The target is TrmB, a sugar-specific transcriptional regulator from Haloferacales, possibly represented here by a single domain. The site is a largely nonpolar helical surface with flanking loops and a few charged side chains.

Target sequence: MQQTVPTIEVPGELNSPAAKLVYLYLTTHDGASITDLQDGLEMKKISLYSILGTLSKRGFVRQDEERYHIAN

Starting nanobody: QVQLQESGGGLVQAGGSLRLSCAASGSTSGIEVTGWYRQAPGKEREFVAGIDSGGNTDYADSVKGRFTISRDNAKNTVYLQMNSLKPEDTAVYYCAVYVFYRSSSGGYKPSLINYWGQGTQVTVSS

Predicted starting complex, target first:
């Protein structure tokens, strides 16, 4: 459960440059697949899955099929 | 709007050290993350290390414990200290910055734009 989710600002509890980039990418694009994130941020899929898992668990991101979005 | 100038590459023997510098100029206030990437011949460019505006760092597994990223805000410069170098570290090293632009400019929604340096060659001989 999250305390707040700013629509255009990075949540303060994101303490990883990689997590910040994934979050910012999703805020500035209309959703993204794992491949979109890999290509856009030049990160390995295993790292992206770990980050997305954490962001989803903390309520910052939701997944619809193969695409990830900022949660409301 | 951001210019990057890398320096510090060169030829070094295995086990040696190098310190790369990435000096940023221009509209630097929006920089959220600075990263180092590398590309060896015939391979895709890969992430090496990153540092964010709050000072948090991240590293690729292949360089953890050997490389250290740091920042000097007074000089707008990010460093990559590379220790215990191995021949497989041979590559062109690029710095990149990721800049967050807020919507006030031009009325468009916020964007995340990256800028790249020209690269600096690191060669580690056995």
């Amino acid at each position: 459960m999250q305390q707040t989710v700013p629509t255009i600002e990075v949540p303060g509890e994101l303490n990883s440059p990689a997590a910040k980039l994934v979050y910012l990418y999703l805020t500035t694009h209309d959703g993204a697949s794992i491949t979109d994130l890999q290509d856009g941020l030049e990160m390995k899929k295993i790292s992206l899955y770990s980050i997305l898992g954490t962001l989803s668990k903390r309520g910052f991101v939701r997944q619809d099929e193969e695409r990830y979005h900022i949660a409301n | 709007q951001v210019q990057l100038q890398e320096s510090g590459g060169g030829l070094v023997q295995a086990g040696g050290s190098l310190r790369l510098s990435c000096a940023a100029s221009g509209s630097t206030s929006g920089i959220e993350v600075t990263g180092w990437y590398r590309q060896a011949p015939g391979k895709e460019r890969e992430f090496v290390a990153g540092i964010d505006s709050g000072g948090n760092t991240d590293y690729a597994d292949s360089v953890k414990g050997r490389f250290t990223i740091s920042r000097d805000n007074a000089k707008n410069t990010v460093y990559l200290q590379m220790n215990s170098l191995k021949p497989e570290d041979t590559a062109v090293y690029y710095c990149a910055v990721y800049v967050f632009y807020r919507s006030s400019s031009g009325g468009y929604k916020p964007s995340l734009i990256n800028y790249w340096g020209q690269g600096t060659q690191v060669t580690v001989s056995s």

Residues are numbered sequentially along each chain, not by an antibody scheme. All structures and outcomes are computed, and none comes from an assay. Each variant is built on and compared with the incumbent, the best design so far, and every substitution is in the binder.

Relative to the starting design, D52F in CDR2 is predicted to weaken the interaction. D52 lies against target P17 and forms a salt bridge with target K20. The variant cannot be placed reliably, but phenylalanine lacks the charge for that pairing.

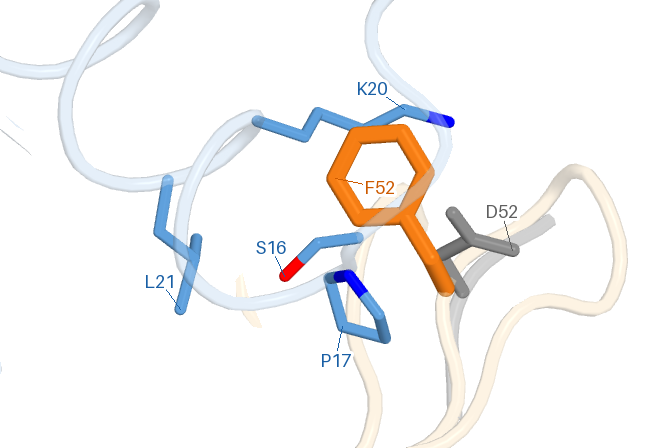
D52F overlaid on the earlier pose near target P17 and K20, with the old side chain gray, the new one orange and target residues blue. Only one of the repeated predictions is pictured each time, with dashes for its possible hydrogen bonds; the text counts only contacts that most of the models share.

For S111N with L112P in CDR3, the computed verdict is unfavorable. S111 grazes target T28, and L112 rests on target L24. No dependable pose emerges, although proline could both reduce that packing and constrain the loop.

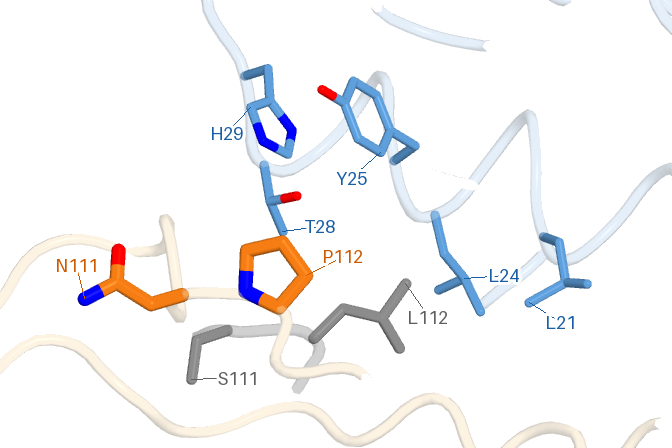
S111N and L112P beside target L24, Y25 and T28.

The model suggests that S53E with Y98M hinders recognition. In the incumbent, S53 of CDR2 hydrogen-bonds to target K20, and Y98 of CDR3 contacts target L21. The new arrangement is uncertain, so neither the added charge nor the lost ring can be singled out.

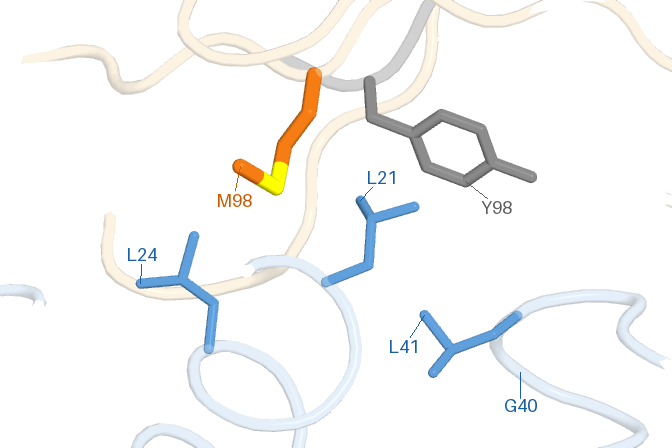
Y98M near target L21 and L41.

The affinity of the G54Y/P110R variant is estimated to be lower than the incumbent's. G54 in CDR2 has no consistent target contact, whereas P110 in CDR3 sits against target I8. The pose is again unresolved, though a charged arginine seems a poor partner for isoleucine.

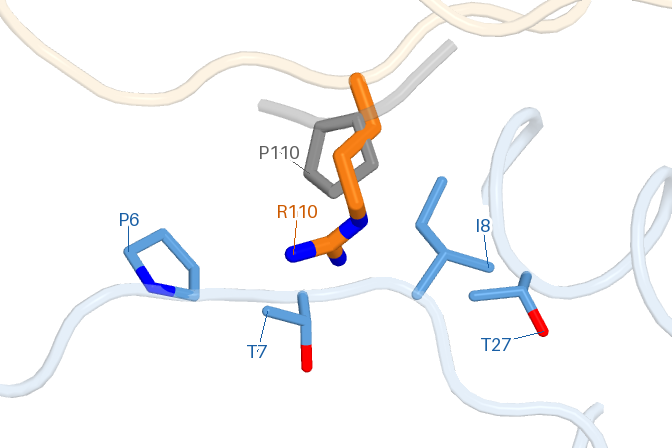
P110R near target P6 and I8.

If V33A and D52E are introduced, binding is expected to weaken. V33 in CDR1 covers target P17 and L21, and alanine offers less surface. Glutamate keeps the charge of D52 but extends its reach. Without a trustworthy pose, either could be responsible.

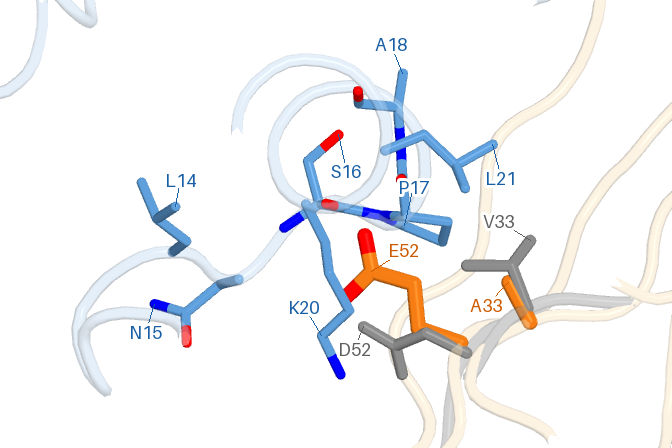
V33A and D52E overlaid on the earlier pose near target P17, K20 and L21.

The predicted binding call for F100L with R102I in CDR3 is a gain. Position 100 shifts from target L24 and T28 to target I8, while position 102 trades a salt bridge with target E9 for light contact with target V5 and P6. Aliphatic side chains may suit this nonpolar N-terminal stretch. Both are carried forward.

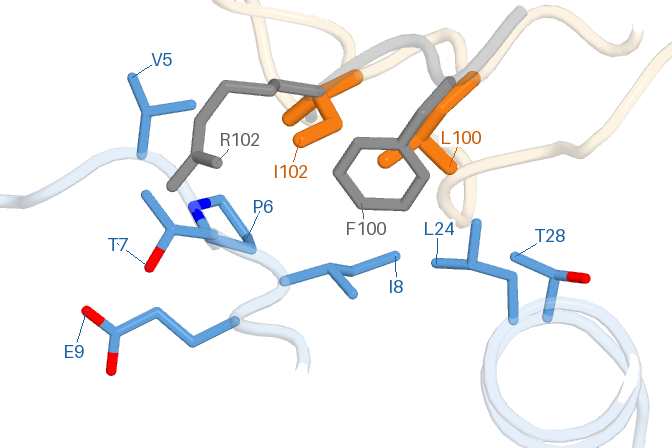
F100L and R102I with target V5, P6, I8, E9, L24 and T28.

Against this new incumbent, N56G in CDR2 makes the modelled interaction weaker. N56 packs against target N15, whereas glycine only brushes target N15 and P17, and binder S53 loses its hydrogen bond to target K20. Removing the side chain probably loosens this edge of the interface.

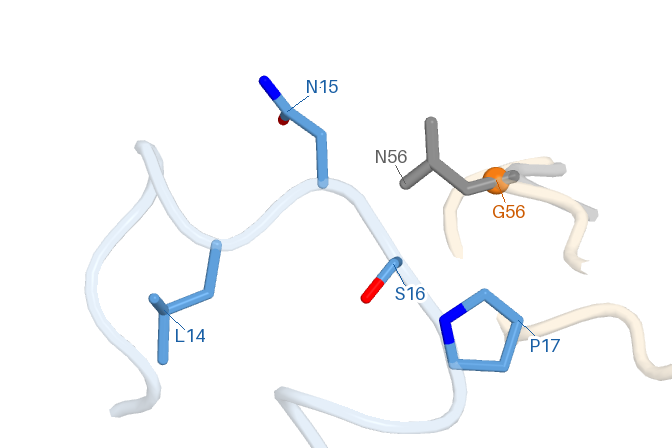
N56G near target N15 and P17.

The computed verdict on V33I with Y98F is favorable. I33 keeps target P17 and L21 and also reaches target K20. F98 retains packing on target L21 and L41 but gives up the hydrogen bond that tyrosine now makes to the L41 backbone.

Elsewhere, binder E46 gains a salt bridge with target K44 and binder F47 meets target A18, while the links from binder R45 to target E42 and binder S53 to target K20 disappear. Better nonpolar packing may outweigh the polar losses. Both substitutions are kept, with their separate shares unknown.

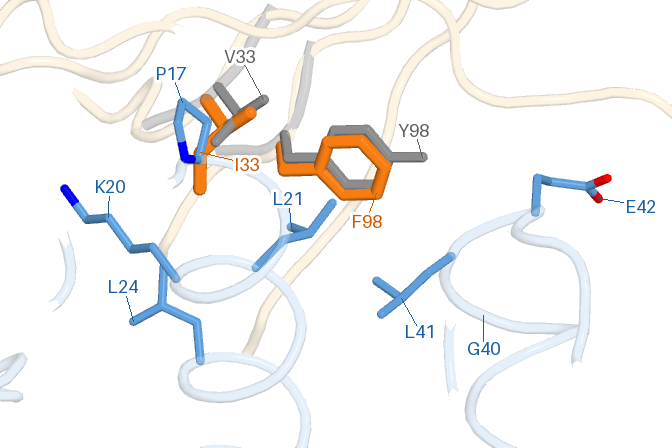
V33I and Y98F with target P17, K20, L21 and L41.

According to the model, G50F in CDR2 enhances recognition. Glycine scarcely reaches target P17, whereas phenylalanine engages target P17, A18, L21 and M43, apparently filling vacant hydrophobic space. Binder N56 also gains contact with target P17, although binder F47 leaves target A18 and binder E46 packs less against target K44. F50 joins the incumbent.

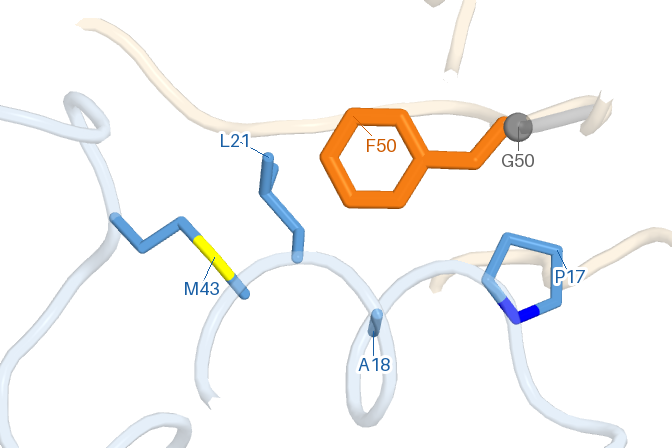
G50F with target P17, A18, L21 and M43.

Estimated affinity for L100F with S105G falls below the incumbent's. The restored phenylalanine keeps target I8 and adds target T28, while neither residue at CDR3 position 105 contacts the target consistently. These contacts do not explain the decline.

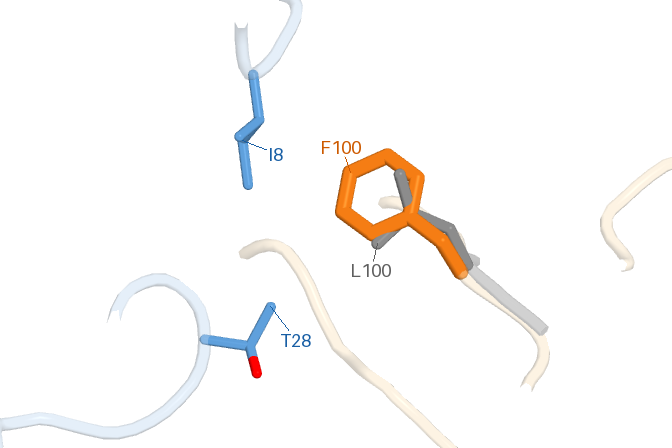
L100F with target I8 and T28.

With L100F and L112M introduced together, binding is expected to stay about the same. F100 leaves target I8 for L21, L24 and T28. L112 by now covers target L24, Y25 and T28, and methionine exchanges L24 for H29. Binder E32 gains a salt bridge with target K20 but leaves target L24. Gains and losses may cancel, and the incumbent stands.

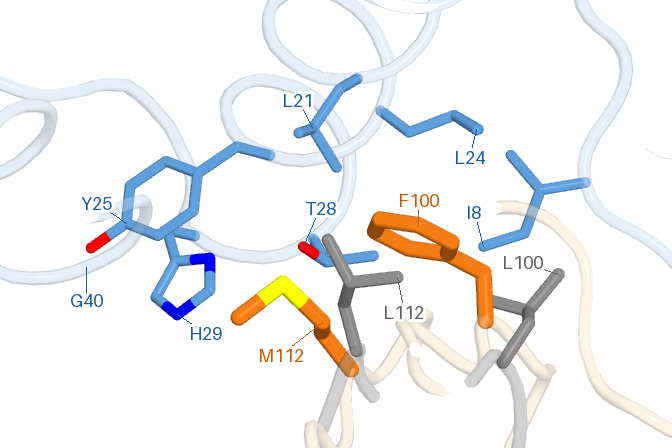
L100F and L112M with target I8, L24, Y25, T28 and H29.

The predicted call for T57I with S111M is no change. Before and after, CDR2 position 57 only skims target P17 and position 111 only skims target T28, so the added hydrophobic surface seems unused. The salt bridge to target K20 passes from binder D52 to binder E32. Neither substitution is retained.

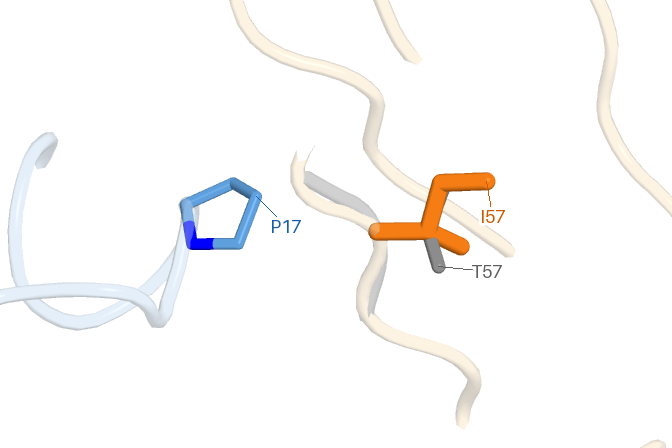
T57I near target P17.

Compared with the incumbent, F50W with N56Y makes the predicted interaction much weaker. Both larger residues keep their predecessors' partners: target P17, A18, L21 and M43 for position 50, and target N15 and P17 for position 56. Binder E46 loses its salt bridge with target K44, perhaps because the extra bulk shifts the nanobody.

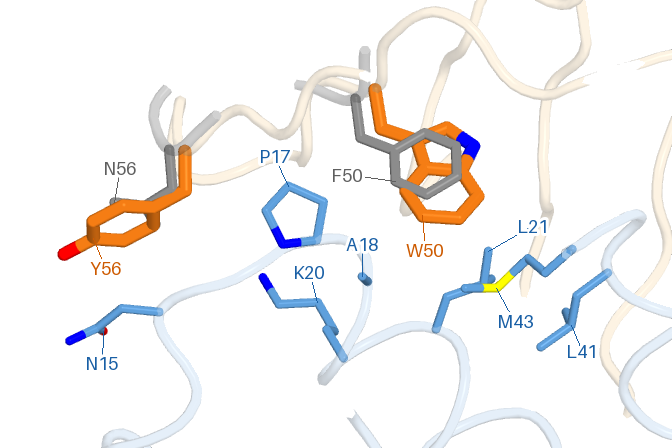
F50W and N56Y with target N15, P17, A18, L21 and M43.

For Y108F with L112Y in CDR3, the computed verdict is strongly unfavorable. F108 keeps target V5 and P6 but loses Q3. Y112 keeps target Y25 and reaches H29, but abandons L24 and T28. Binder F98 also leaves target L41, and binder E32 trades target L24 for a salt bridge with K20. The ring at 112 may fit poorly, though the missing hydroxyl at 108 could also matter.

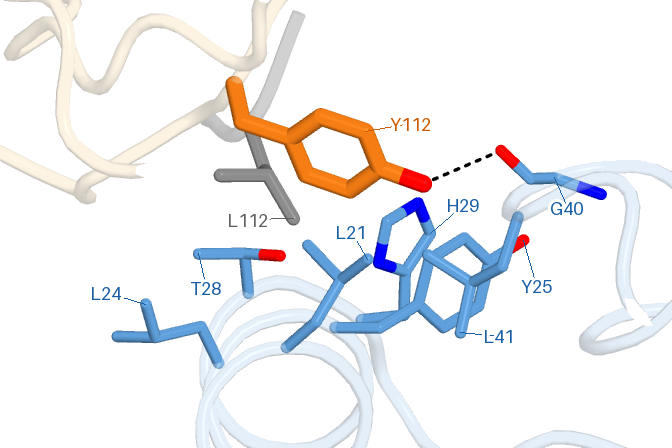
L112Y with target L24, Y25, T28 and H29.

The model indicates that L100F alone hinders recognition. Phenylalanine keeps target I8 and adds L24 and T28, so touching more residues is not sufficient. Leucine may simply fit better in this background, and M112 may have offset the ring's cost in the earlier pairing.

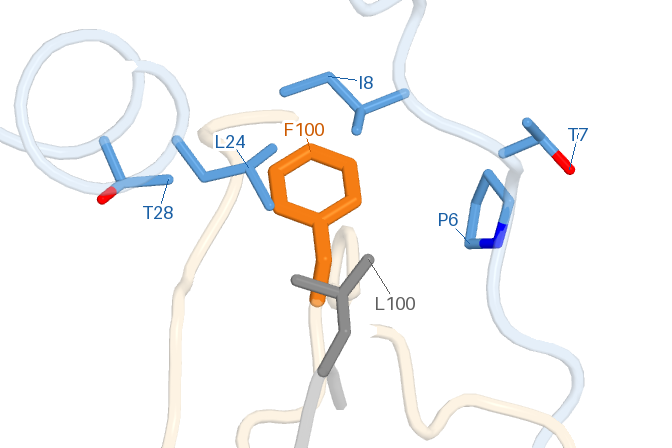
L100F with target I8, L24 and T28.

The L100N variant's affinity is estimated to be far below the incumbent's. Asparagine still contacts target I8, hydrogen-bonds to its backbone and reaches target L24, but binder Y108 loses target V5 and P6. The hydrogen bond probably cannot repay placing a polar amide among nonpolar side chains and disturbing the neighboring packing.

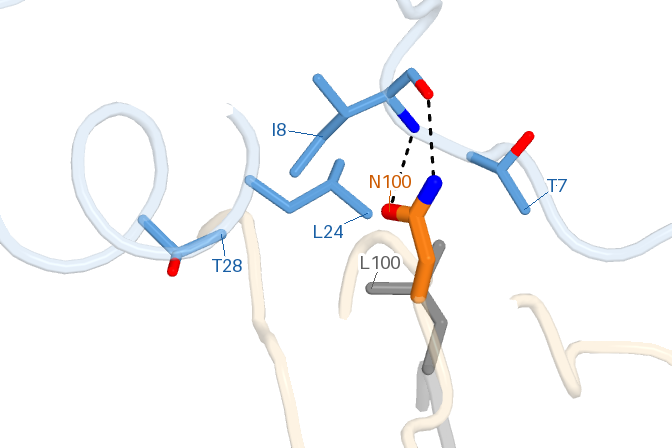
L100N with target I8 and L24.

The best design overall carries V33I, G50F, Y98F, F100L and R102I. It is predicted to bind far better than the starting nanobody, with moderate confidence in the modelled interface.

Final sequence: QVQLQESGGGLVQAGGSLRLSCAASGSTSGIEITGWYRQAPGKEREFVAFIDSGGNTDYADSVKGRFTISRDNAKNTVYLQMNSLKPEDTAVYYCAVFVLYISSSGGYKPSLINYWGQGTQVTVSS

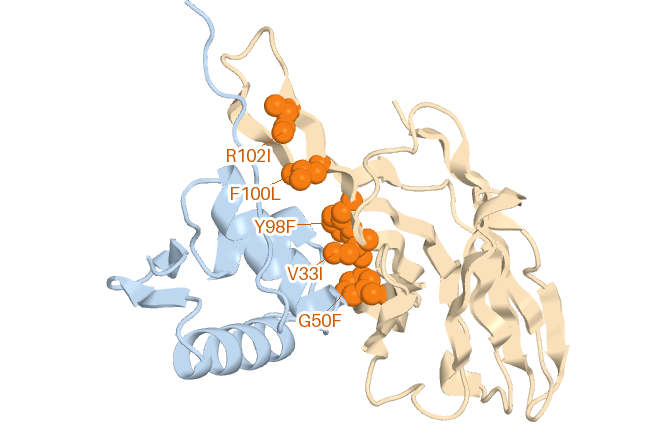
The final complex, with the target pale blue, the binder pale orange and side chains that differ from the start as orange spheres.

The predictions favor fitted hydrophobic coverage of target P17, A18, L21, L41 and M43 by binder I33, F50 and F98, with the clearest evidence for F50. In CDR3, they favor leucine at 100 against target I8, with P110 alongside, I102 and Y108 at target P6, and L112 across target L24, Y25 and T28. Around this core, the preferred design keeps binder D52 paired with target K20, binder E46 with target K44, and binder N56 against target N15.

The models argue against phenylalanine at 52, glycine at 56, and asparagine or an unaccompanied phenylalanine substitution at 100. Larger rings at 50 and 56, and proline or tyrosine at 112, also warrant caution, although they appear only in paired substitutions. Hydrophobic bulk at the peripheral positions 57 and 111 brings no predicted benefit.